Editing a nanobody against a D-alanyl-D-alanine carboxypeptidase

The target is D-alanyl-D-alanine carboxypeptidase from Deinococci, possibly a single domain of it: MTEPKKNKDLAALFPECRVAVEAWLKQARATFPQFNINVSETRRTKERQEWLYAQGRTRPGPVVTYTLDSRHRAGLAVDLVVTRKLTPFKAEWDWRVWRAIYKAVPPEKYGLRPLDFEMVHLELINSDAILARRPAGLVIT

The starting nanobody, numbered sequentially like the target: EVQLVESGGGVVQPGGSLRLSCVASRIGYSPFRMAWYRQTPGNQRDWLATISVFGGTIYADSVKGRFTVSRDNAKNTVYLQMNSLRPEDTALYYCRDNPGNYWGQGTLVTVSS

Structure prediction before any mutation:
Amino acid sequence: MTEPKKNKDLAALFPECRVAVEAWLKQARATFPQFNINVSETRRTKERQEWLYAQGRTRPGPVVTYTLDSRHRAGLAVDLVVTRKLTPFKAEWDWRVWRAIYKAVPPEKYGLRPLDFEMVHLELINSDAILARRPAGLVIT
Amino acid sequence: EVQLVESGGGVVQPGGSLRLSCVASRIGYSPFRMAWYRQTPGNQRDWLATISVFGGTIYADSVKGRFTVSRDNAKNTVYLQMNSLRPEDTALYYCRDNPGNYWGQGTLVTVSS
Repeated sequence: MTEPKKNKDLAALFPECRVAVEAWLKQARATFPQFNINVSETRRTKERQEWLYAQGRTRPGPVVTYTLDSRHRAGLAVDLVVTRKLTPFKAEWDWRVWRAIYKAVPPEKYGLRPLDFEMVHLELINSDAILARRPAGLVIT
Repeated sequence: EVQLVESGGGVVQPGGSLRLSCVASRIGYSPFRMAWYRQTPGNQRDWLATISVFGGTIYADSVKGRFTVSRDNAKNTVYLQMNSLRPEDTALYYCRDNPGNYWGQGTLVTVSS
């Protein structure tokens, strides 16, 4: 069927995650003016996560996710996209460029971490504790 | 253009082992993730295992415990160690970068007595 709609809105994030991501983005953009560093996805619905999970299983293409219980469903993670200002339509996939960005502006100083399977993905370091505590304002979609 | 070259396929008896290799031949190529797939005639390619640039691994249930994926980033090489092979493991085995669009040509594994 049709791919469920992507959400790029930072307002869809759990508040602590939004604050952390906004602070990290501000510093990363200031440090690398030669890059466009943008959010490509925030919150996912269950339906969108299921659609992504099906790729490489019941839908064609490579496998892109290994879980139905993504941090994106709770608003605890973002995916990023980086392009160079000189080639703004070409996403940067070289992990060494991503490592250099994260070395210069460590997400850990902001309470965030990249996923070891996906460097474009930043999530709150304490996301397991937040999911267990289920604080007011946490919505799982 | 990136070239992925699989090797190490062959004929082996049930219960045997093989080690497959996948070499990326472009200087500077370094994908986030590499994955192994296999294909039998008339079927879609089935995902088997994925390894990240940092060494994290995940396996399909059908091969968990029998197959092990590893990588050597200095050699741009990914390996698939296949143990306890069964006739149903007979297939053409492919590696693929992920999220890129590069496939290798495949290496044939035949498990028969």

All structures here are modeled, so every effect on binding is a prediction and not a measurement.

What does S30R do in the binder's CDR1? The variant is inferior by the score to the starting design. Neither has a reliable pose, so contacts cannot explain the difference. The starting design remains the template, the best design so far, on which each new edit is made.

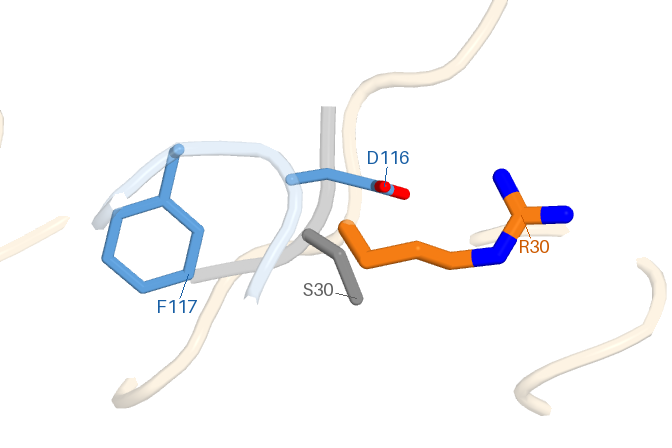
S30R near target D116 and F117, with the old binder laid onto the new pose, the old side chain in gray, the new one in orange and target residues in blue. Dashes in these pictures mark polar contacts in a single prediction; the description keeps to bonds found in a majority of the models.

What about R33A, further along CDR1? It is predicted to be highly advantageous, and it enters the template. The model now places the binder with confidence, although A33 makes no consistent contact with the target. The gain probably comes from removing a long, charged side chain that obstructed docking.

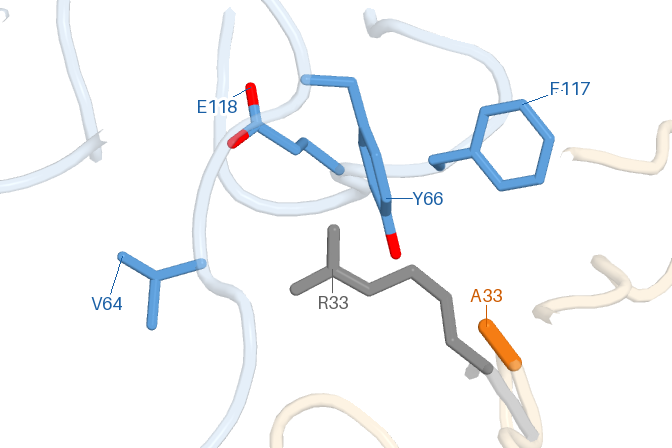
R33A with target V64, Y66, F117 and E118.

How does S30A fare on this template? The variant is far less likely to bind, by the model, and is dropped. Binder S30 hydrogen-bonds through its backbone to target D94 and W95 and rests against target R96, whereas A30 leaves no dependable pose. Alanine has the same backbone groups, so these contacts do not fully explain the loss. The serine hydroxyl may help hold the loop in shape.

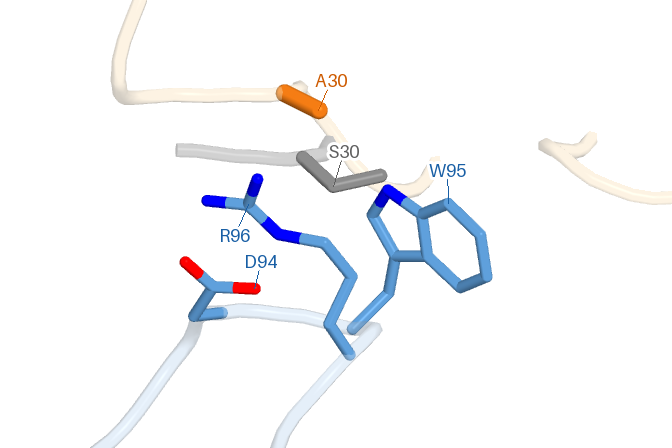
S30A with target D94, W95 and R96.

What if S30A is paired with I58K in CDR2? The pair is computed to be strongly unfavorable, and neither edit is kept. The pose becomes uncertain, including the contacts of binder S30 with target D94, W95 and R96 and of binder I58 with target Y66 and F117. S30A did as much alone, so this says little about the lysine.

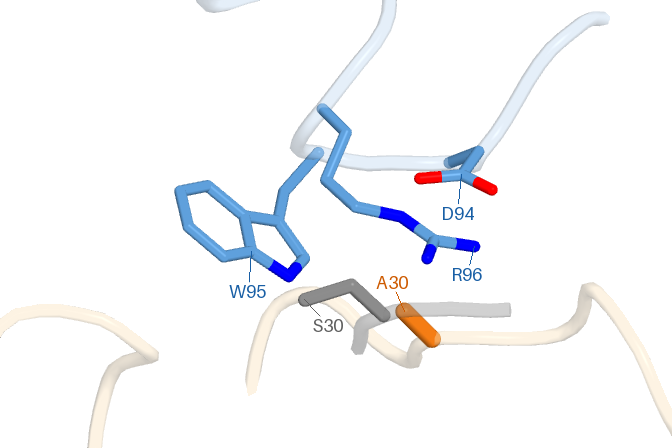
S30A with target D94, W95 and R96.

What happens with G100S in CDR3? By the score, this variant is far inferior, and the template stands. Binder G100 only grazes target W93, yet with serine the model cannot settle on a pose. So faint a contact explains little. Glycine may allow a backbone turn that serine adopts less easily.

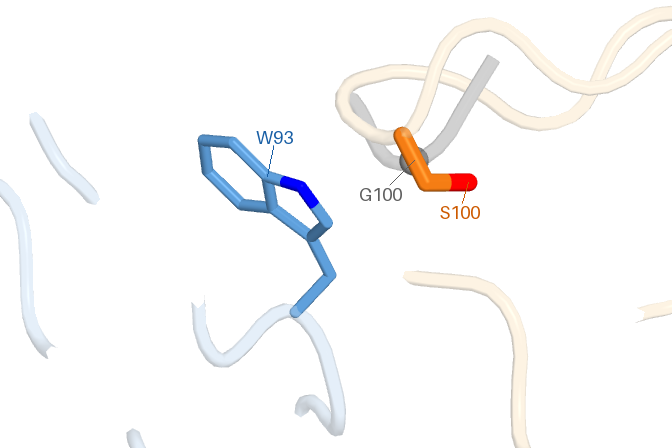
G100S with target W93.

How do F32M in CDR1 and I58K in CDR2 perform together? The variant is more likely to bind, by the model, and both edits join the template. Binder F32 lay against target W95 and the loop from D116 to M119, while M32 sits among target W93, W95 and W98. A flexible, nonpolar methionine plausibly suits this cluster of tryptophans. Binder K58 packs against target Y66 and F117 as isoleucine did, presumably through the hydrocarbon part of its side chain.

Nearby, binder V53 and F54 gain contact with target M119, while binder P99 loses it and binder S52 gives up a hydrogen bond to target D116. This variant cannot divide the credit between its two edits.

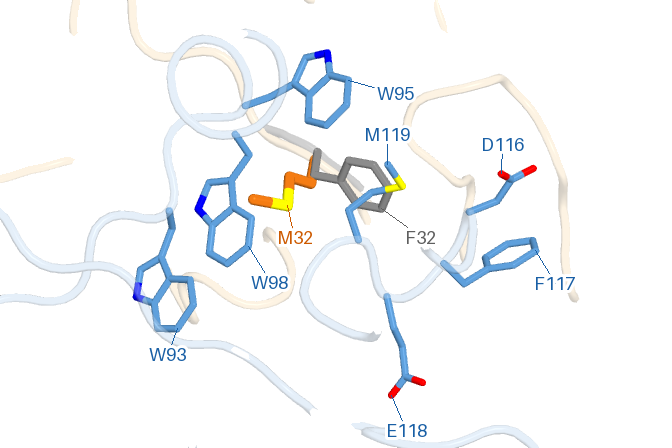
F32M with target W93, W95, W98, D116, F117, E118 and M119.

What is the effect of N98L in CDR3? It is predicted to be severely damaging and is discarded. Binder N98 only brushes target F117, but leucine leaves the complex without a trustworthy pose. The contacts offer no explanation, though the polar amide may support the shape of CDR3.

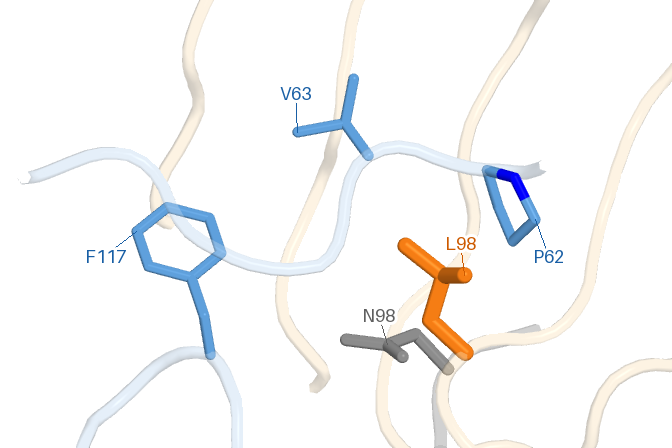
N98L with target P62, V63 and F117.

How does V53A in CDR2 compare with the template? It is far inferior by the score, so valine stays. Binder V53 packs against target W95 and M119, and with alanine no convincing pose is found. The valine's two methyl groups probably fill space between these nonpolar side chains that alanine cannot reach.

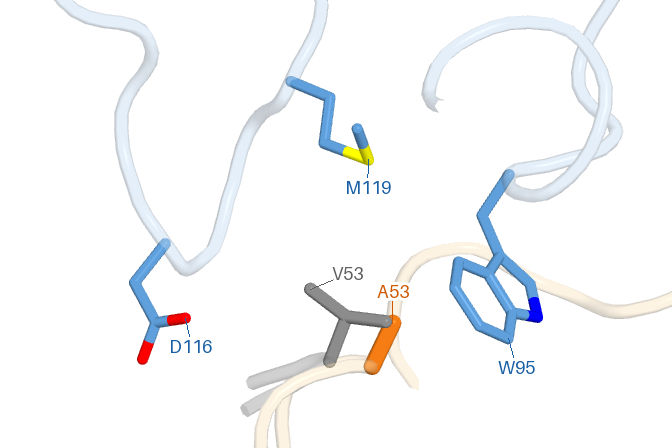
V53A with target W95, D116 and M119.

What comes of K58Y? The edit is computed to be highly unfavorable, and lysine is retained. Binder K58 lies against target Y66 and F117. Another ring might seem a natural partner for them, but the model loses the pose. Since both isoleucine and lysine fit here, the site may prefer an aliphatic chain to a broad, rigid ring.

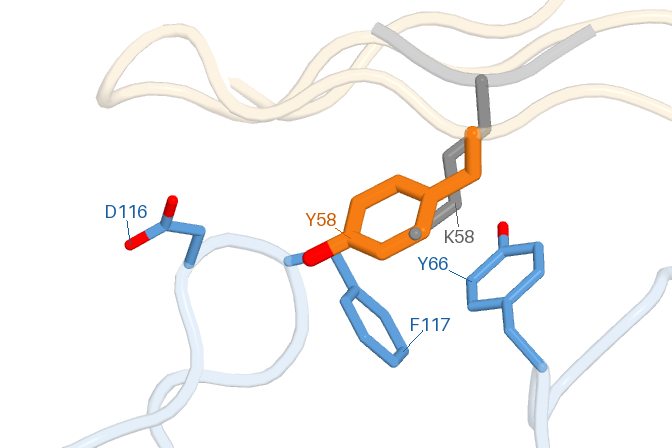
K58Y with target Y66, D116 and F117.

What do A33N in CDR1 and P99M in CDR3 do in combination? They make the design much less likely to bind, by the model, and are set aside. Binder A33 hardly meets target F117, whereas N33 packs against it and hydrogen-bonds to its backbone. Binder M99 keeps proline's contact with target W93, adds a backbone hydrogen bond to it and reaches target V120.

Binder S30 and S52 also gain hydrogen bonds, but binder F54 comes away from target W95. The added contacts do not explain the decline. Lost aromatic packing or lost proline rigidity could contribute, and neither edit can be singled out here.

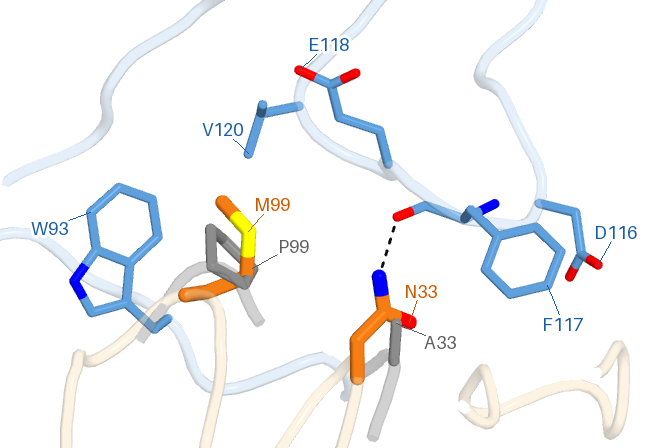
P99M and A33N with target W93, D116, F117, E118 and V120.

And S52R in CDR2 together with G100S? This pair is predicted to be very damaging, and the template is unchanged. Binder S52 sits against target D116 and F117, and G100 skims target W93, but the variant has no reliable pose. Arginine could pair with the aspartate, yet may be too large for the space. G100S was already costly on an earlier template, so the arginine's share is unknown.

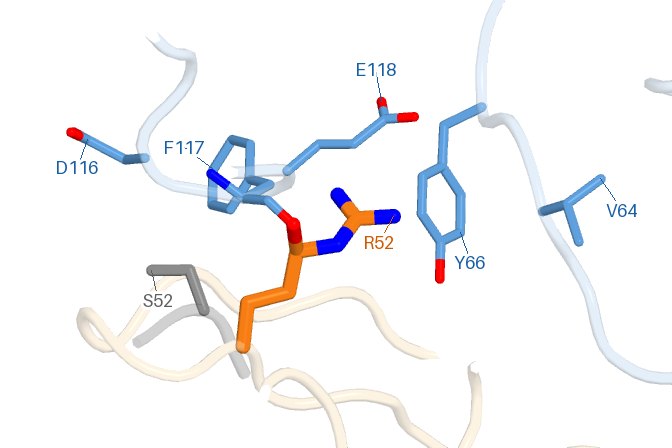
S52R with target V64, Y66, D116, F117 and E118.

How does M32Y turn out? It is inferior by the score, and methionine stays. Binder Y32 gives up the contacts with target W93 and W98 and lies against W95 and D116 to M119, much as phenylalanine did, adding hydrogen bonds to the backbone of target L115 and D116. Binder P99 regains target M119, while binder V53 and F54 lose it. This suggests that a ring at position 32 displaces useful CDR2 packing, and that the hydrogen bonds do not compensate.

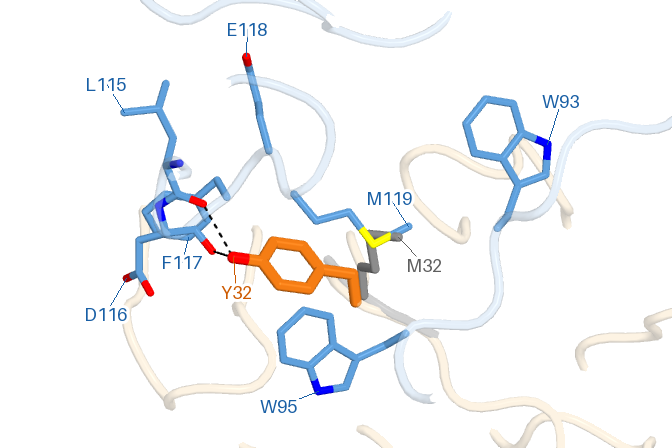
M32Y with target W93, W95, L115, D116, F117, E118 and M119.

What does G56A do in CDR2? It is computed to be favorable and becomes part of the template. Binder G56 scarcely reached target F117, while A56 packs against it, with no other contacts changing. The added methyl group probably fills a small gap beside the ring, and may also steady the loop.

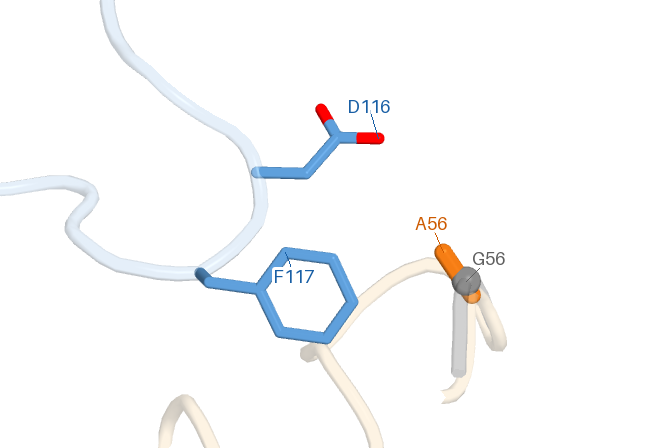
G56A with target D116 and F117.

How does G100S behave with A56 in place? The variant is less likely to bind, by the model, and is not kept, although this time the pose survives. Binder S100 packs against target W93 more fully than glycine did, binder M32 reaches target V120, and framework W103 meets target P62. These gains do not account for the drop, which again hints that the loop benefits from glycine's backbone freedom.

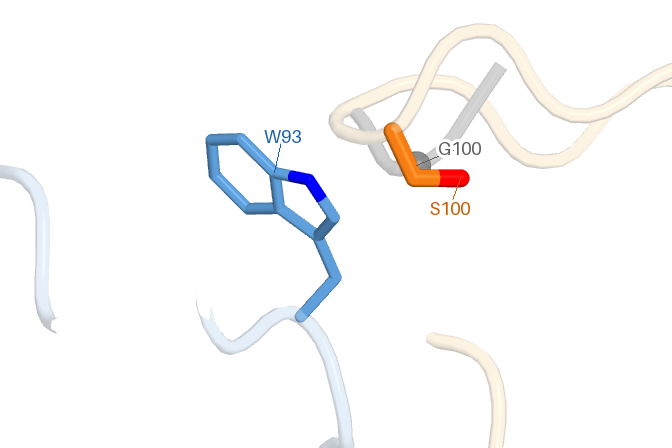
G100S with target W93.

What does A33N do by itself? It is predicted to be strongly damaging, so alanine remains. Binder N33 again packs against target F117 and hydrogen-bonds to its backbone, binder S30 gains a hydrogen bond to target R96, and binder M32 reaches target V120. However, binder S52, V53 and F54 lose their packing against target D116, M119 and W95 respectively, and binder R26 comes near the similarly positive target K90. The larger side chain seems to push the binder out of register, which fits the earlier benefit of removing arginine here.

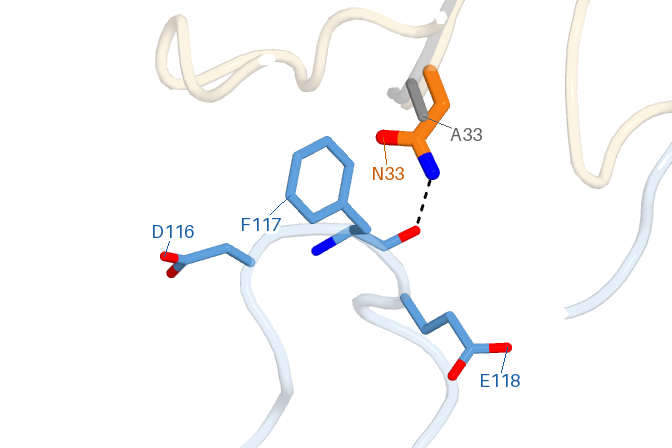
A33N with target D116, F117 and E118.

What about F54I in CDR2? By the score it is greatly inferior, and phenylalanine is kept. Binder F54 packs against target W95 and M119, whereas I54 touches target D116 instead. Binder S30 gains a hydrogen bond to target R96 and binder M32 meets target V120, apparently without making up the loss. The site probably needs the reach and flat face of a ring as well as nonpolar character.

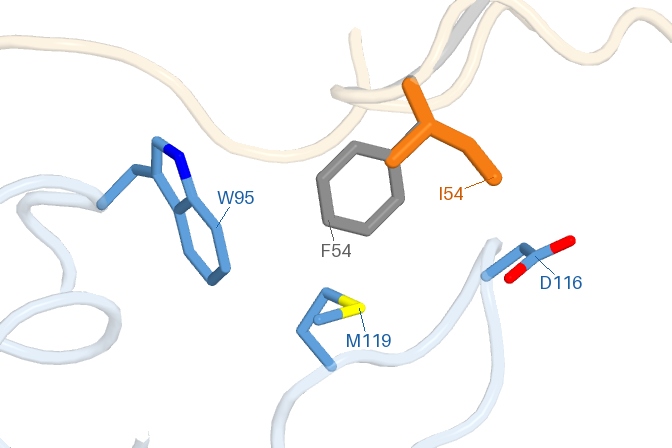
F54I with target W95, D116 and M119.

How do A33N and G100S fare as a pair? They are computed to be very unfavorable and are not adopted. Binder N33 forms the same packing and hydrogen bond with target F117, S100 presses on target W93, and binder S30 gains contacts with target W95 and R96. Once more, binder F54 leaves target W95 and binder R26 approaches target K90. Each edit was a setback alone, and neither rescues the other.

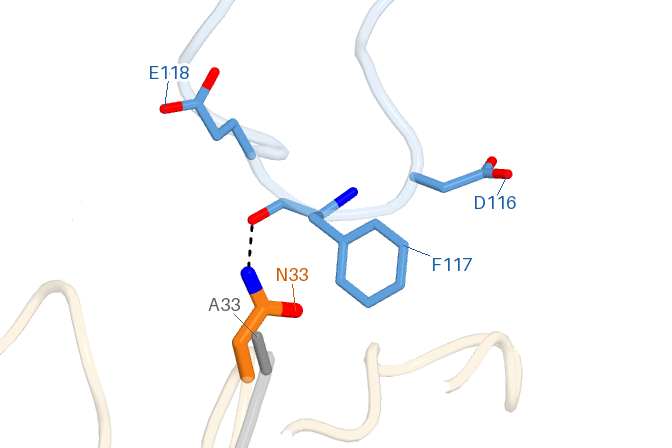
A33N with target D116, F117 and E118.

The best design overall carries F32M, R33A, G56A and I58K. It is far superior to the start by the score and has a confidently predicted interface.

Its sequence is: EVQLVESGGGVVQPGGSLRLSCVASRIGYSPMAMAWYRQTPGNQRDWLATISVFGATKYADSVKGRFTVSRDNAKNTVYLQMNSLRPEDTALYYCRDNPGNYWGQGTLVTVSS

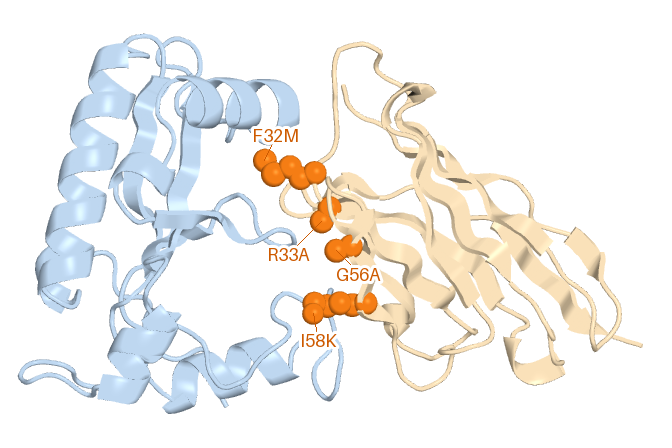
The whole final complex, with the target in pale blue, the binder in pale orange and the side chains that differ from the start as orange spheres.

What does this target want from a binder? The predictions favor close nonpolar packing on two patches. On the first, formed by target W93, W95, W98 and M119, they favor a flexible methionine at binder position 32, a valine at 53 and an aromatic ring at 54, with binder P99 resting on W93. On the second, target Y66 and F117, they favor small residues at binder positions 33 and 56 and an aliphatic stretch at 58, alongside binder T50 and S52.

Around these patches, binder G28 and S30 make backbone hydrogen bonds to target D94, W95 and R96, and serine is the preferred residue at 30. Binder Y37, Q44, W47 and the binder's own R96 cover target P60, P62, V63 and Y66, though these positions were not varied.

The predictions argue against enlarging binder position 33, placing rings at 32 or 58, trimming 53 or 54, and replacing N98 or G100, even though those two make little contact. Above all, they do not favor extra hydrogen bonds that come at the cost of packing against target W95 and M119.